# Variants of a minibinder against a Sneathiella SCP domain-containing protein

The target was an SCP domain-containing protein from Sneathiella.

Target sequence: MSLITETTKGLNAERAKAGLPPLTPDDRLMQSAQQHSDFMDKAKTLTHQGENEPPFDQRIRNAGYVSSYEEENIAWTTGGAQEVVKLWMGDKPHRDNILNPKITNLGLGISPPENTGDASTARYWALDLAAPLG

Starting binder sequence: MPEYEVEIIVSKGNFELRIKRKAKSLKEILEVASKLLDKLYEIFPDYTFEIIIREDGKERMAAAN

Structure prediction before any mutation:
Amino acid sequence: MSLITETTKGLNAERAKAGLPPLTPDDRLMQSAQQHSDFMDKAKTLTHQGENEPPFDQRIRNAGYVSSYEEENIAWTTGGAQEVVKLWMGDKPHRDNILNPKITNLGLGISPPENTGDASTARYWALDLAAPLG
Amino acid sequence: MPEYEVEIIVSKGNFELRIKRKAKSLKEILEVASKLLDKLYEIFPDYTFEIIIREDGKERMAAAN
Repeated sequence: MSLITETTKGLNAERAKAGLPPLTPDDRLMQSAQQHSDFMDKAKTLTHQGENEPPFDQRIRNAGYVSSYEEENIAWTTGGAQEVVKLWMGDKPHRDNILNPKITNLGLGISPPENTGDASTARYWALDLAAPLG
Repeated sequence: MPEYEVEIIVSKGNFELRIKRKAKSLKEILEVASKLLDKLYEIFPDYTFEIIIREDGKERMAAAN
């Protein structure tokens, strides 16, 4: 099971505990999140917006997703899906984004790719969360 | 036996506060961090938070909002 699939399952397990419908992966959000995770890895910087980068709401729109609501969680870790979900759920702003009843879709990006490096390789994670307009 | 540390950095403008806690496992340090963060968000609304977890002094995890 890939890190993306395992993380999606973990996020949706947390939503189910809160009585919320599951989030559906969306290819446009996956593209938006992967581009940002690649940016963070290249820059070695954990930030929602790099100097030469649009903000996350514009990145989502640039990928073709017209949102009524959007949020982003980011992380850097040598750990896997369980650790990333636990890190975000343990921090109220990140938890609130995941448990927001307004969102319906997610996208996850991870860089460098899961099948590169070794157990000590740190990866940048981006999670874009959104609901479509209309 | 690795030692885990969380450092939470709370900032706004020129103000900066750094708080550290230690634990003996990744599970325990994440639980310690979660409880501390809940209290800090009540005290410091609308501040920037950075969370860094280290294993034996080497950064292992980080999150920012």

All structures and outcomes below were computed rather than measured, and real binding may differ.

## Step 1: Asn65Val

Asn65Val altered the binder's last residue, a loop asparagine that rested against target Pro93. The predicted effect was negative, and the starting design remained the running best. The variant could not be placed reliably on the target, so its contacts offered no explanation.

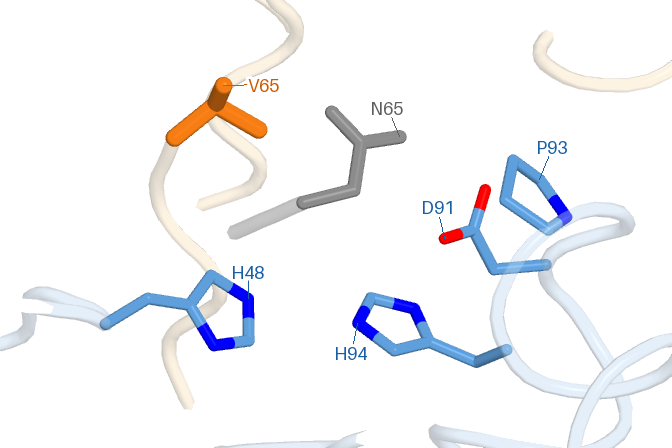
Asn65Val laid onto the earlier design's pose, with the old side chain gray, the new one orange, and target His48, Asp91, Pro93 and His94 blue. Each close-up shows one of several predicted models, with close polar atoms joined by dashes; the discussion ignores those that don't recur across predictions.

## Step 2: Arg60Ile

Arg60Ile fell in the binder's fourth strand, where the arginine's backbone hydrogen-bonded to target Thr77 and to the backbone of Thr78. The modelled interface improved, and the change was carried forward.

Isoleucine kept those bonds, while binder Asn65 lost touch with target Pro93, so the contacts did not explain the gain. Isoleucine branches at its beta carbon and favors extended backbones, which may have steadied the strand for pairing with the target.

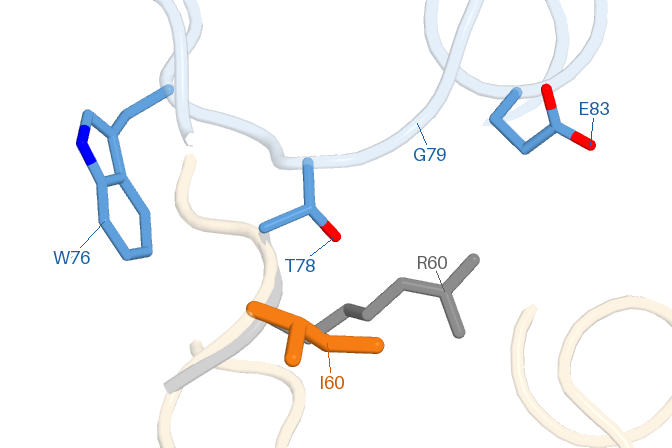
Arg60Ile with target Trp76, Thr78, Gly79 and Glu83.

## Step 3: Ile60Lys

Ile60Lys replaced the new isoleucine, whose backbone bonded to target Thr77 and Thr78. This variant was expected to be a weaker binder, and Ile60 stayed. The backbone bonds were again unchanged. Both lysine and arginine trailed isoleucine, suggesting that a long, flexible, positive side chain suited this site less than a compact strand-former.

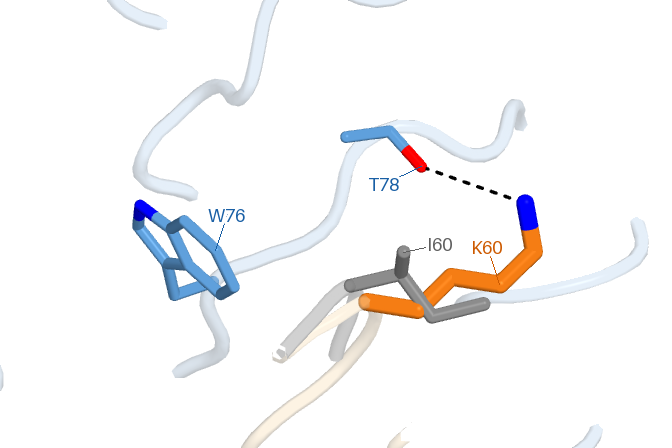
Ile60Lys beside target Trp76 and Thr78.

## Step 4: Ala63Thr

Further along the fourth strand, Ala63Thr replaced an alanine that touched target Leu87. The predicted effect was strongly positive, and the variant became the running best.

Threonine nestled against target Ala75, Leu87 and His94, and formed hydrogen bonds with His94 and the backbone of Ile74. Elsewhere, binder Ile51 lost contact with target Asp91. The site combined greasy surface with polar partners, and threonine probably suited it by offering a methyl group and a hydroxyl in little space.

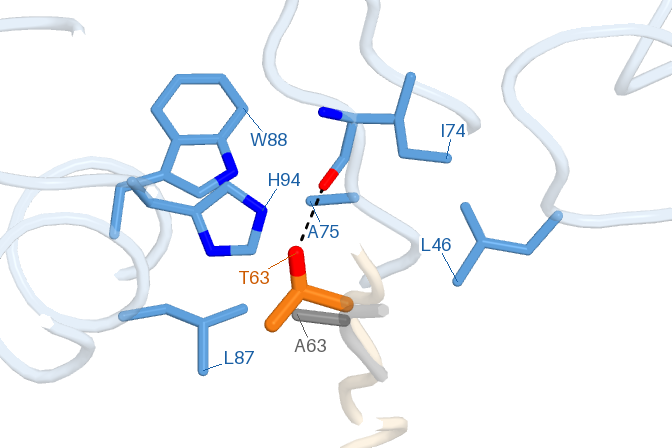
Ala63Thr among target Leu46, Ile74, Ala75, Leu87, Trp88 and His94.

## Step 5: Met61Ala

Met61Ala shortened a fourth-strand side chain that lay across target Thr77, Glu83 and Leu87. The change was expected to reduce affinity and was dropped. Alanine reached only Thr77. The methionine's length apparently let it fill the space between the binder's strand and the target helix bearing Glu83 and Leu87.

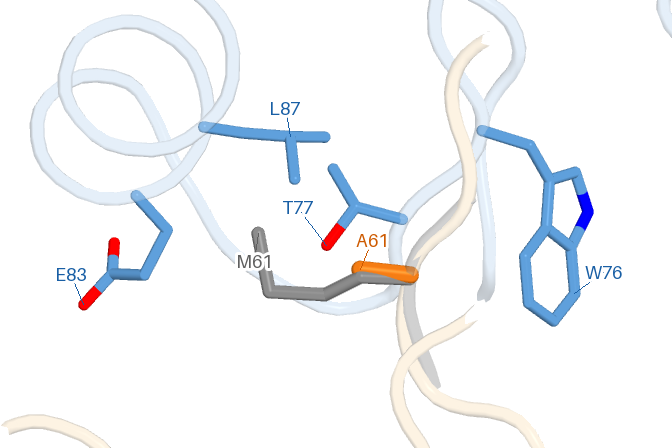
Met61Ala with target Trp76, Thr77, Glu83 and Leu87.

## Step 6: Met61Lys

Met61Lys exchanged the same methionine, in contact with target Thr77, Glu83 and Leu87, for a charged residue of similar length. The variant was far inferior by the score, so Met61 was retained.

No dependable binding arrangement emerged. Although lysine might have paired with target Glu83, burying its charge beside Leu87 was plausibly too costly. Together with the alanine result, this suggested a need for both reach and hydrophobicity.

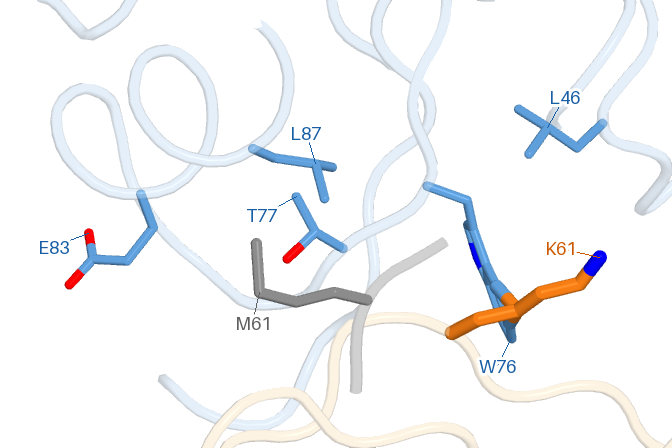
Met61Lys with target Leu46, Trp76, Thr77, Glu83 and Leu87.

## Step 7: Asp38Trp/Glu59Lys/Ala62Trp

Asp38Trp/Glu59Lys/Ala62Trp involved the binder's helix and fourth strand. In the helix, Asp38 formed a salt bridge with target Arg95. In the strand, Glu59 and Ala62 leaned on target Trp76, with which Ala62 also paired backbone to backbone. The modelled interface deteriorated sharply, and none of the changes was kept.

Trp38 touched target Lys92 and gave up the salt bridge. Lys59 and Trp62 preserved the Trp76 interactions, and Trp62 also reached target Leu46. Binder Ile51 regained target Asp91, but binder Thr63 lost its hydrogen bond to target His94. The lost polar interactions may have outweighed the added packing, though no single change could be blamed.

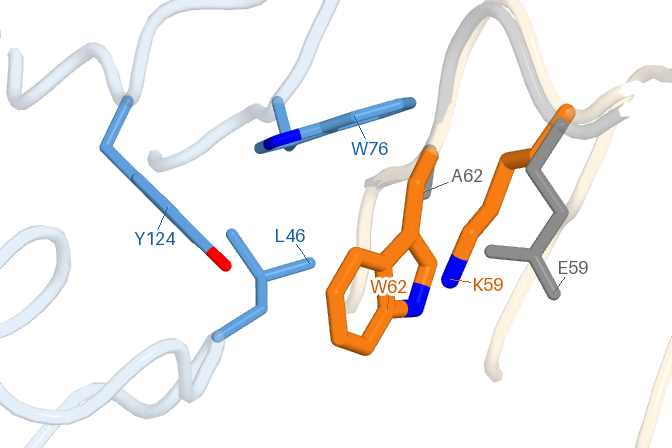
Ala62Trp and Glu59Lys with target Leu46, Trp76 and Tyr124.

## Step 8: Ile60Ser/Met61Lys/Ala62Met

Ile60Ser/Met61Lys/Ala62Met rewrote the middle of the fourth strand. Ile60 made backbone bonds to target Thr77 and Thr78, Met61 contacted target Thr77, Glu83 and Leu87, and Ala62 paired with and touched target Trp76. A much weaker binder was predicted, leaving the running best as it was.

The variant's position on the target was uncertain. Met61Lys had been very damaging alone and could have been enough to cause this result, so little could be inferred about its companions.

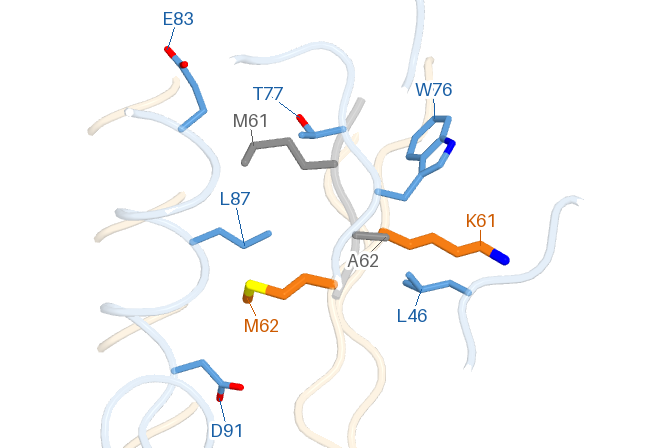
Met61Lys and Ala62Met laid onto the earlier design's pose, with target Leu46, Trp76, Thr77, Glu83, Leu87 and Asp91.

## Step 9: Ser34Gln/Ile60Tyr/Thr63Phe

Ser34Gln/Ile60Tyr/Thr63Phe enlarged three binder side chains. Ser34, in the helix, sat against target Gly90 and hydrogen-bonded to its backbone. Ile60 bonded through its backbone to target Thr77 and Thr78, while Thr63 engaged target Ile74, Ala75, Leu87 and His94. The predicted effect was strongly negative, and the set was discarded.

The complex was too uncertain for new contacts to be read. Phenylalanine lacks threonine's hydroxyl and may have overfilled that site, but its effect was not separated from the other changes.

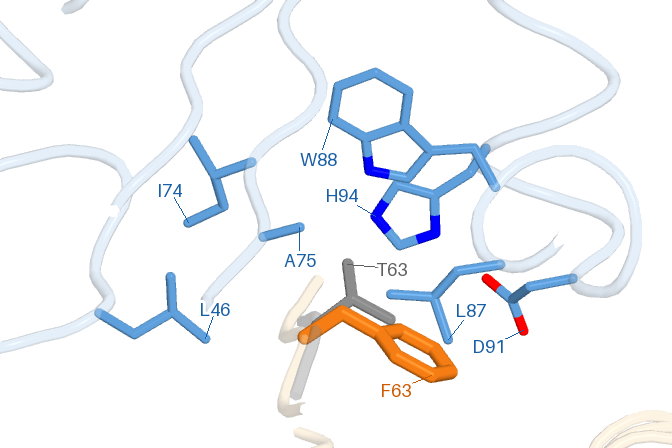
Thr63Phe with target Leu46, Ile74, Ala75, Leu87, Trp88, Asp91 and His94.

## Step 10: Ser34His

Ser34His changed only the helix serine that touched and hydrogen-bonded to target Gly90. It was expected to reduce affinity greatly, and Ser34 stayed.

Histidine maintained the interactions with Gly90, but binder Leu37, about a helical turn away, lost contact with target Asp91. Glycine lets a neighbor approach closely, so a bulky ring here may have pushed the binder's helix away from a snug fit.

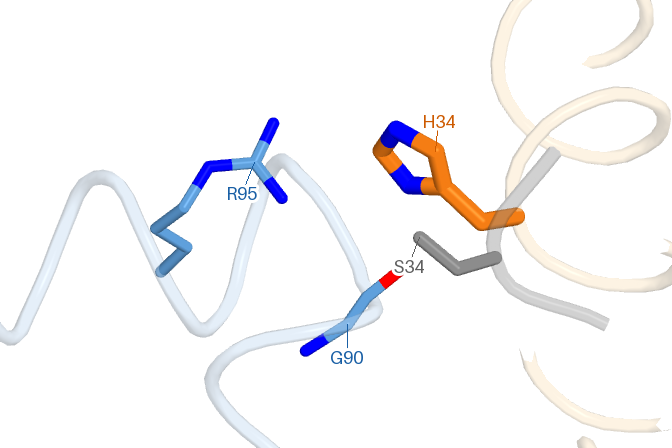
Ser34His near target Gly90 and Arg95.

## Step 11: Lys27Asp

Lys27Asp reversed a charge early in the binder's helix, where the lysine only grazed target Lys86. The change was expected to enhance affinity and joined the running best. Aspartate formed a salt bridge with Lys86. The likely benefit was that an attraction replaced the repulsion between neighboring positive charges.

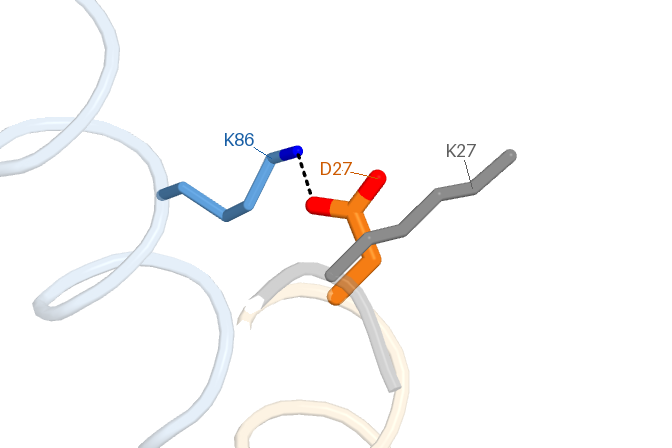
Lys27Asp opposite target Lys86.

## Step 12: Glu50Leu/Glu59Pro/Ala64Ile

Glu50Leu/Glu59Pro/Ala64Ile spanned two binder strands. Glu50, in the third, had no consistent partner on the target. In the fourth, Glu59 touched target Trp76, and the backbone of Ala64 hydrogen-bonded to target His94. The variant was superior by the score, and all three changes were carried forward.

Leu50 just brushed target Leu46, and Pro59 stayed against target Trp76. Ile64 kept the His94 bond, added a backbone bond to target His48, and settled on target Leu46 and Ile74. Covering that hydrophobic patch was a plausible source of the gain, but the changes were not tried separately and the credit belonged to the set.

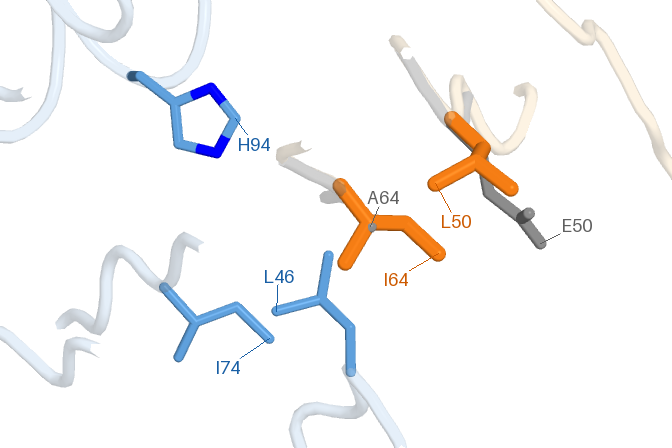
Ala64Ile and Glu50Leu with target Leu46, Ile74 and His94.

## Step 13: Ala62Lys

Ala62Lys lengthened the fourth-strand residue that lay against target Trp76 and paired with its backbone. The predicted effect was roughly neutral, and the running best kept alanine. Lysine made the same contacts. This position seemed to contribute mainly through its backbone, with room for a flexible side chain.

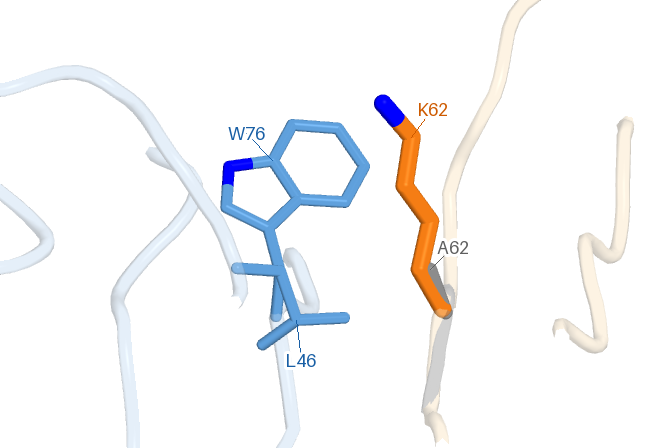
Ala62Lys beside target Leu46 and Trp76.

## Step 14: Arg18Thr

Arg18Thr lay in the binder's second strand, where the arginine made no lasting contact with the target. Predicted affinity was essentially unchanged, and the change was not adopted. Threonine found no stable partner either, as would be expected for a position outside the interface.

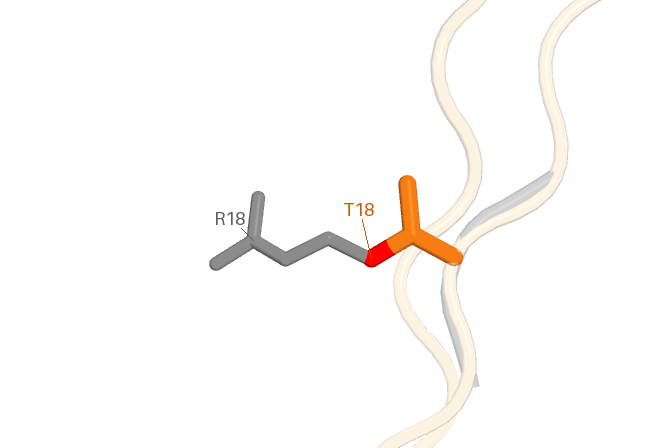
Arg18Thr, with no target residue near enough to be drawn.

## Step 15: Ile64Tyr

Ile64Tyr replaced the fourth-strand isoleucine that covered target Leu46 and Ile74 and bonded through its backbone to His48 and His94. The modelled interface deteriorated, so Ile64 was retained.

Tyrosine spread over target Leu46, Thr47, His48 and Ile74. The backbone bond to His94 survived, but the one to His48 disappeared. Accommodating the ring may have shifted the end of the strand, so that broader contact came with a poorer fit.

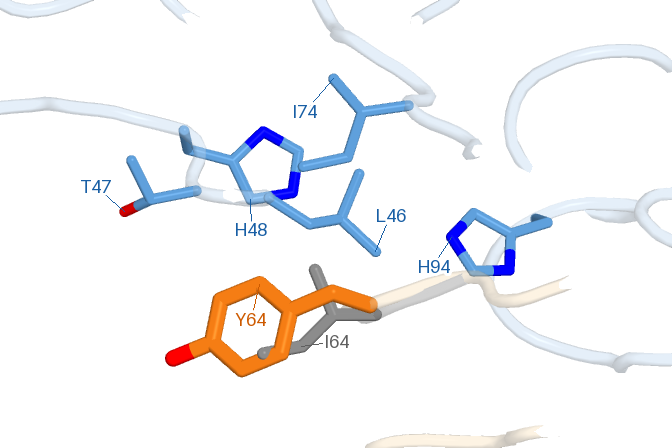
Ile64Tyr with target Leu46, Thr47, His48, Ile74 and His94.

## Step 16: Asn65Glu

Asn65Glu placed an acidic side chain at the binder's terminus, where the asparagine was once again touching target Pro93. The variant was expected to be a weaker binder and was set aside.

Glutamate kept the Pro93 contact and gained a hydrogen bond to target His94. However, binder Asp38 lost its salt bridge with target Arg95, and binder Ile64 lost its backbone bond to target His48. The new bond may have come at the price of a small shift in the surrounding interface.

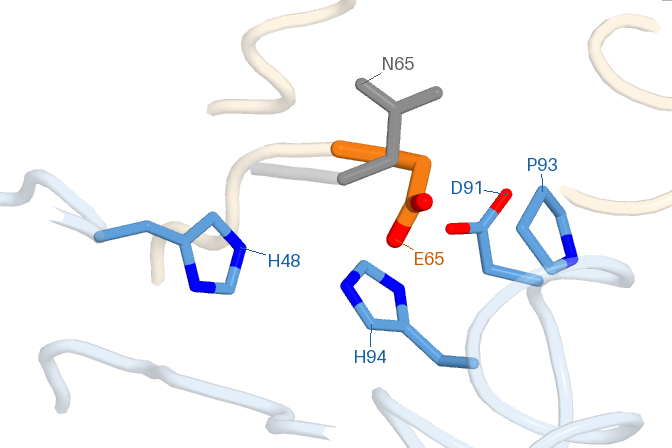
Asn65Glu with target His48, Asp91, Pro93 and His94.

## The overall best design

The best design was the one from step 12, carrying Lys27Asp/Glu50Leu/Glu59Pro/Arg60Ile/Ala63Thr/Ala64Ile. It was expected to be a much stronger binder than the start, and its interface was predicted with confidence.

Final binder sequence: MPEYEVEIIVSKGNFELRIKRKAKSLDEILEVASKLLDKLYEIFPDYTFLIIIREDGKPIMATIN

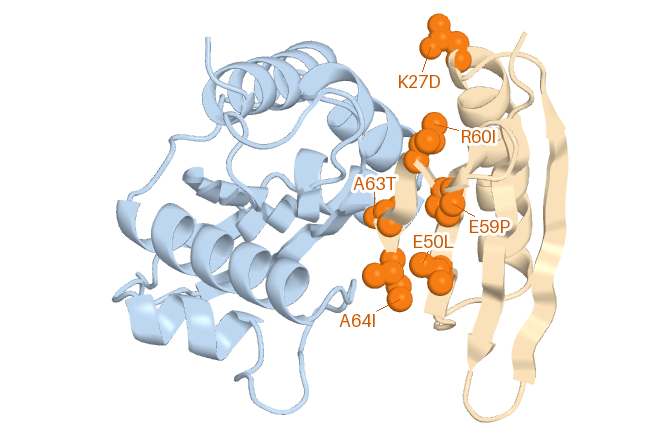
The whole final complex, with the target pale blue, the binder pale orange, and side chains that differ from the start as orange spheres.

## What the predictions favored

The predictions favored a binder strand whose backbone paired with target Trp76 to Thr78. Along it, binder position 60 did better with beta-branched isoleucine than with arginine or lysine. Position 61 called for a long, uncharged side chain such as methionine, reaching target Glu83 and Leu87. Threonine at 63 gave the largest gain, and in the final model it hydrogen-bonded to target Trp88 as well as His94 and the Ile74 backbone. Isoleucine at 64, which arrived with Leu50 and Pro59, suited target Leu46 and Ile74 better than tyrosine did. Position 62 accepted either alanine or lysine.

On the binder's helix, the favored design had a small serine at 34 against target Gly90, and aspartates at 27 and 38 facing target Lys86 and Arg95, although position 38 was never changed alone. Binder Leu30, Leu37 and Tyr41 added contacts with target Lys86, Leu87, Asp91 and Pro93, but were not varied.

The predictions argued against shortening Met61 or making it positive, putting a bulky ring at 34 or 64, and replacing Asn65 with valine or glutamate. Several variants gained contacts yet fared worse while losing an existing hydrogen bond or salt bridge, so the favored additions were those that left the polar network intact.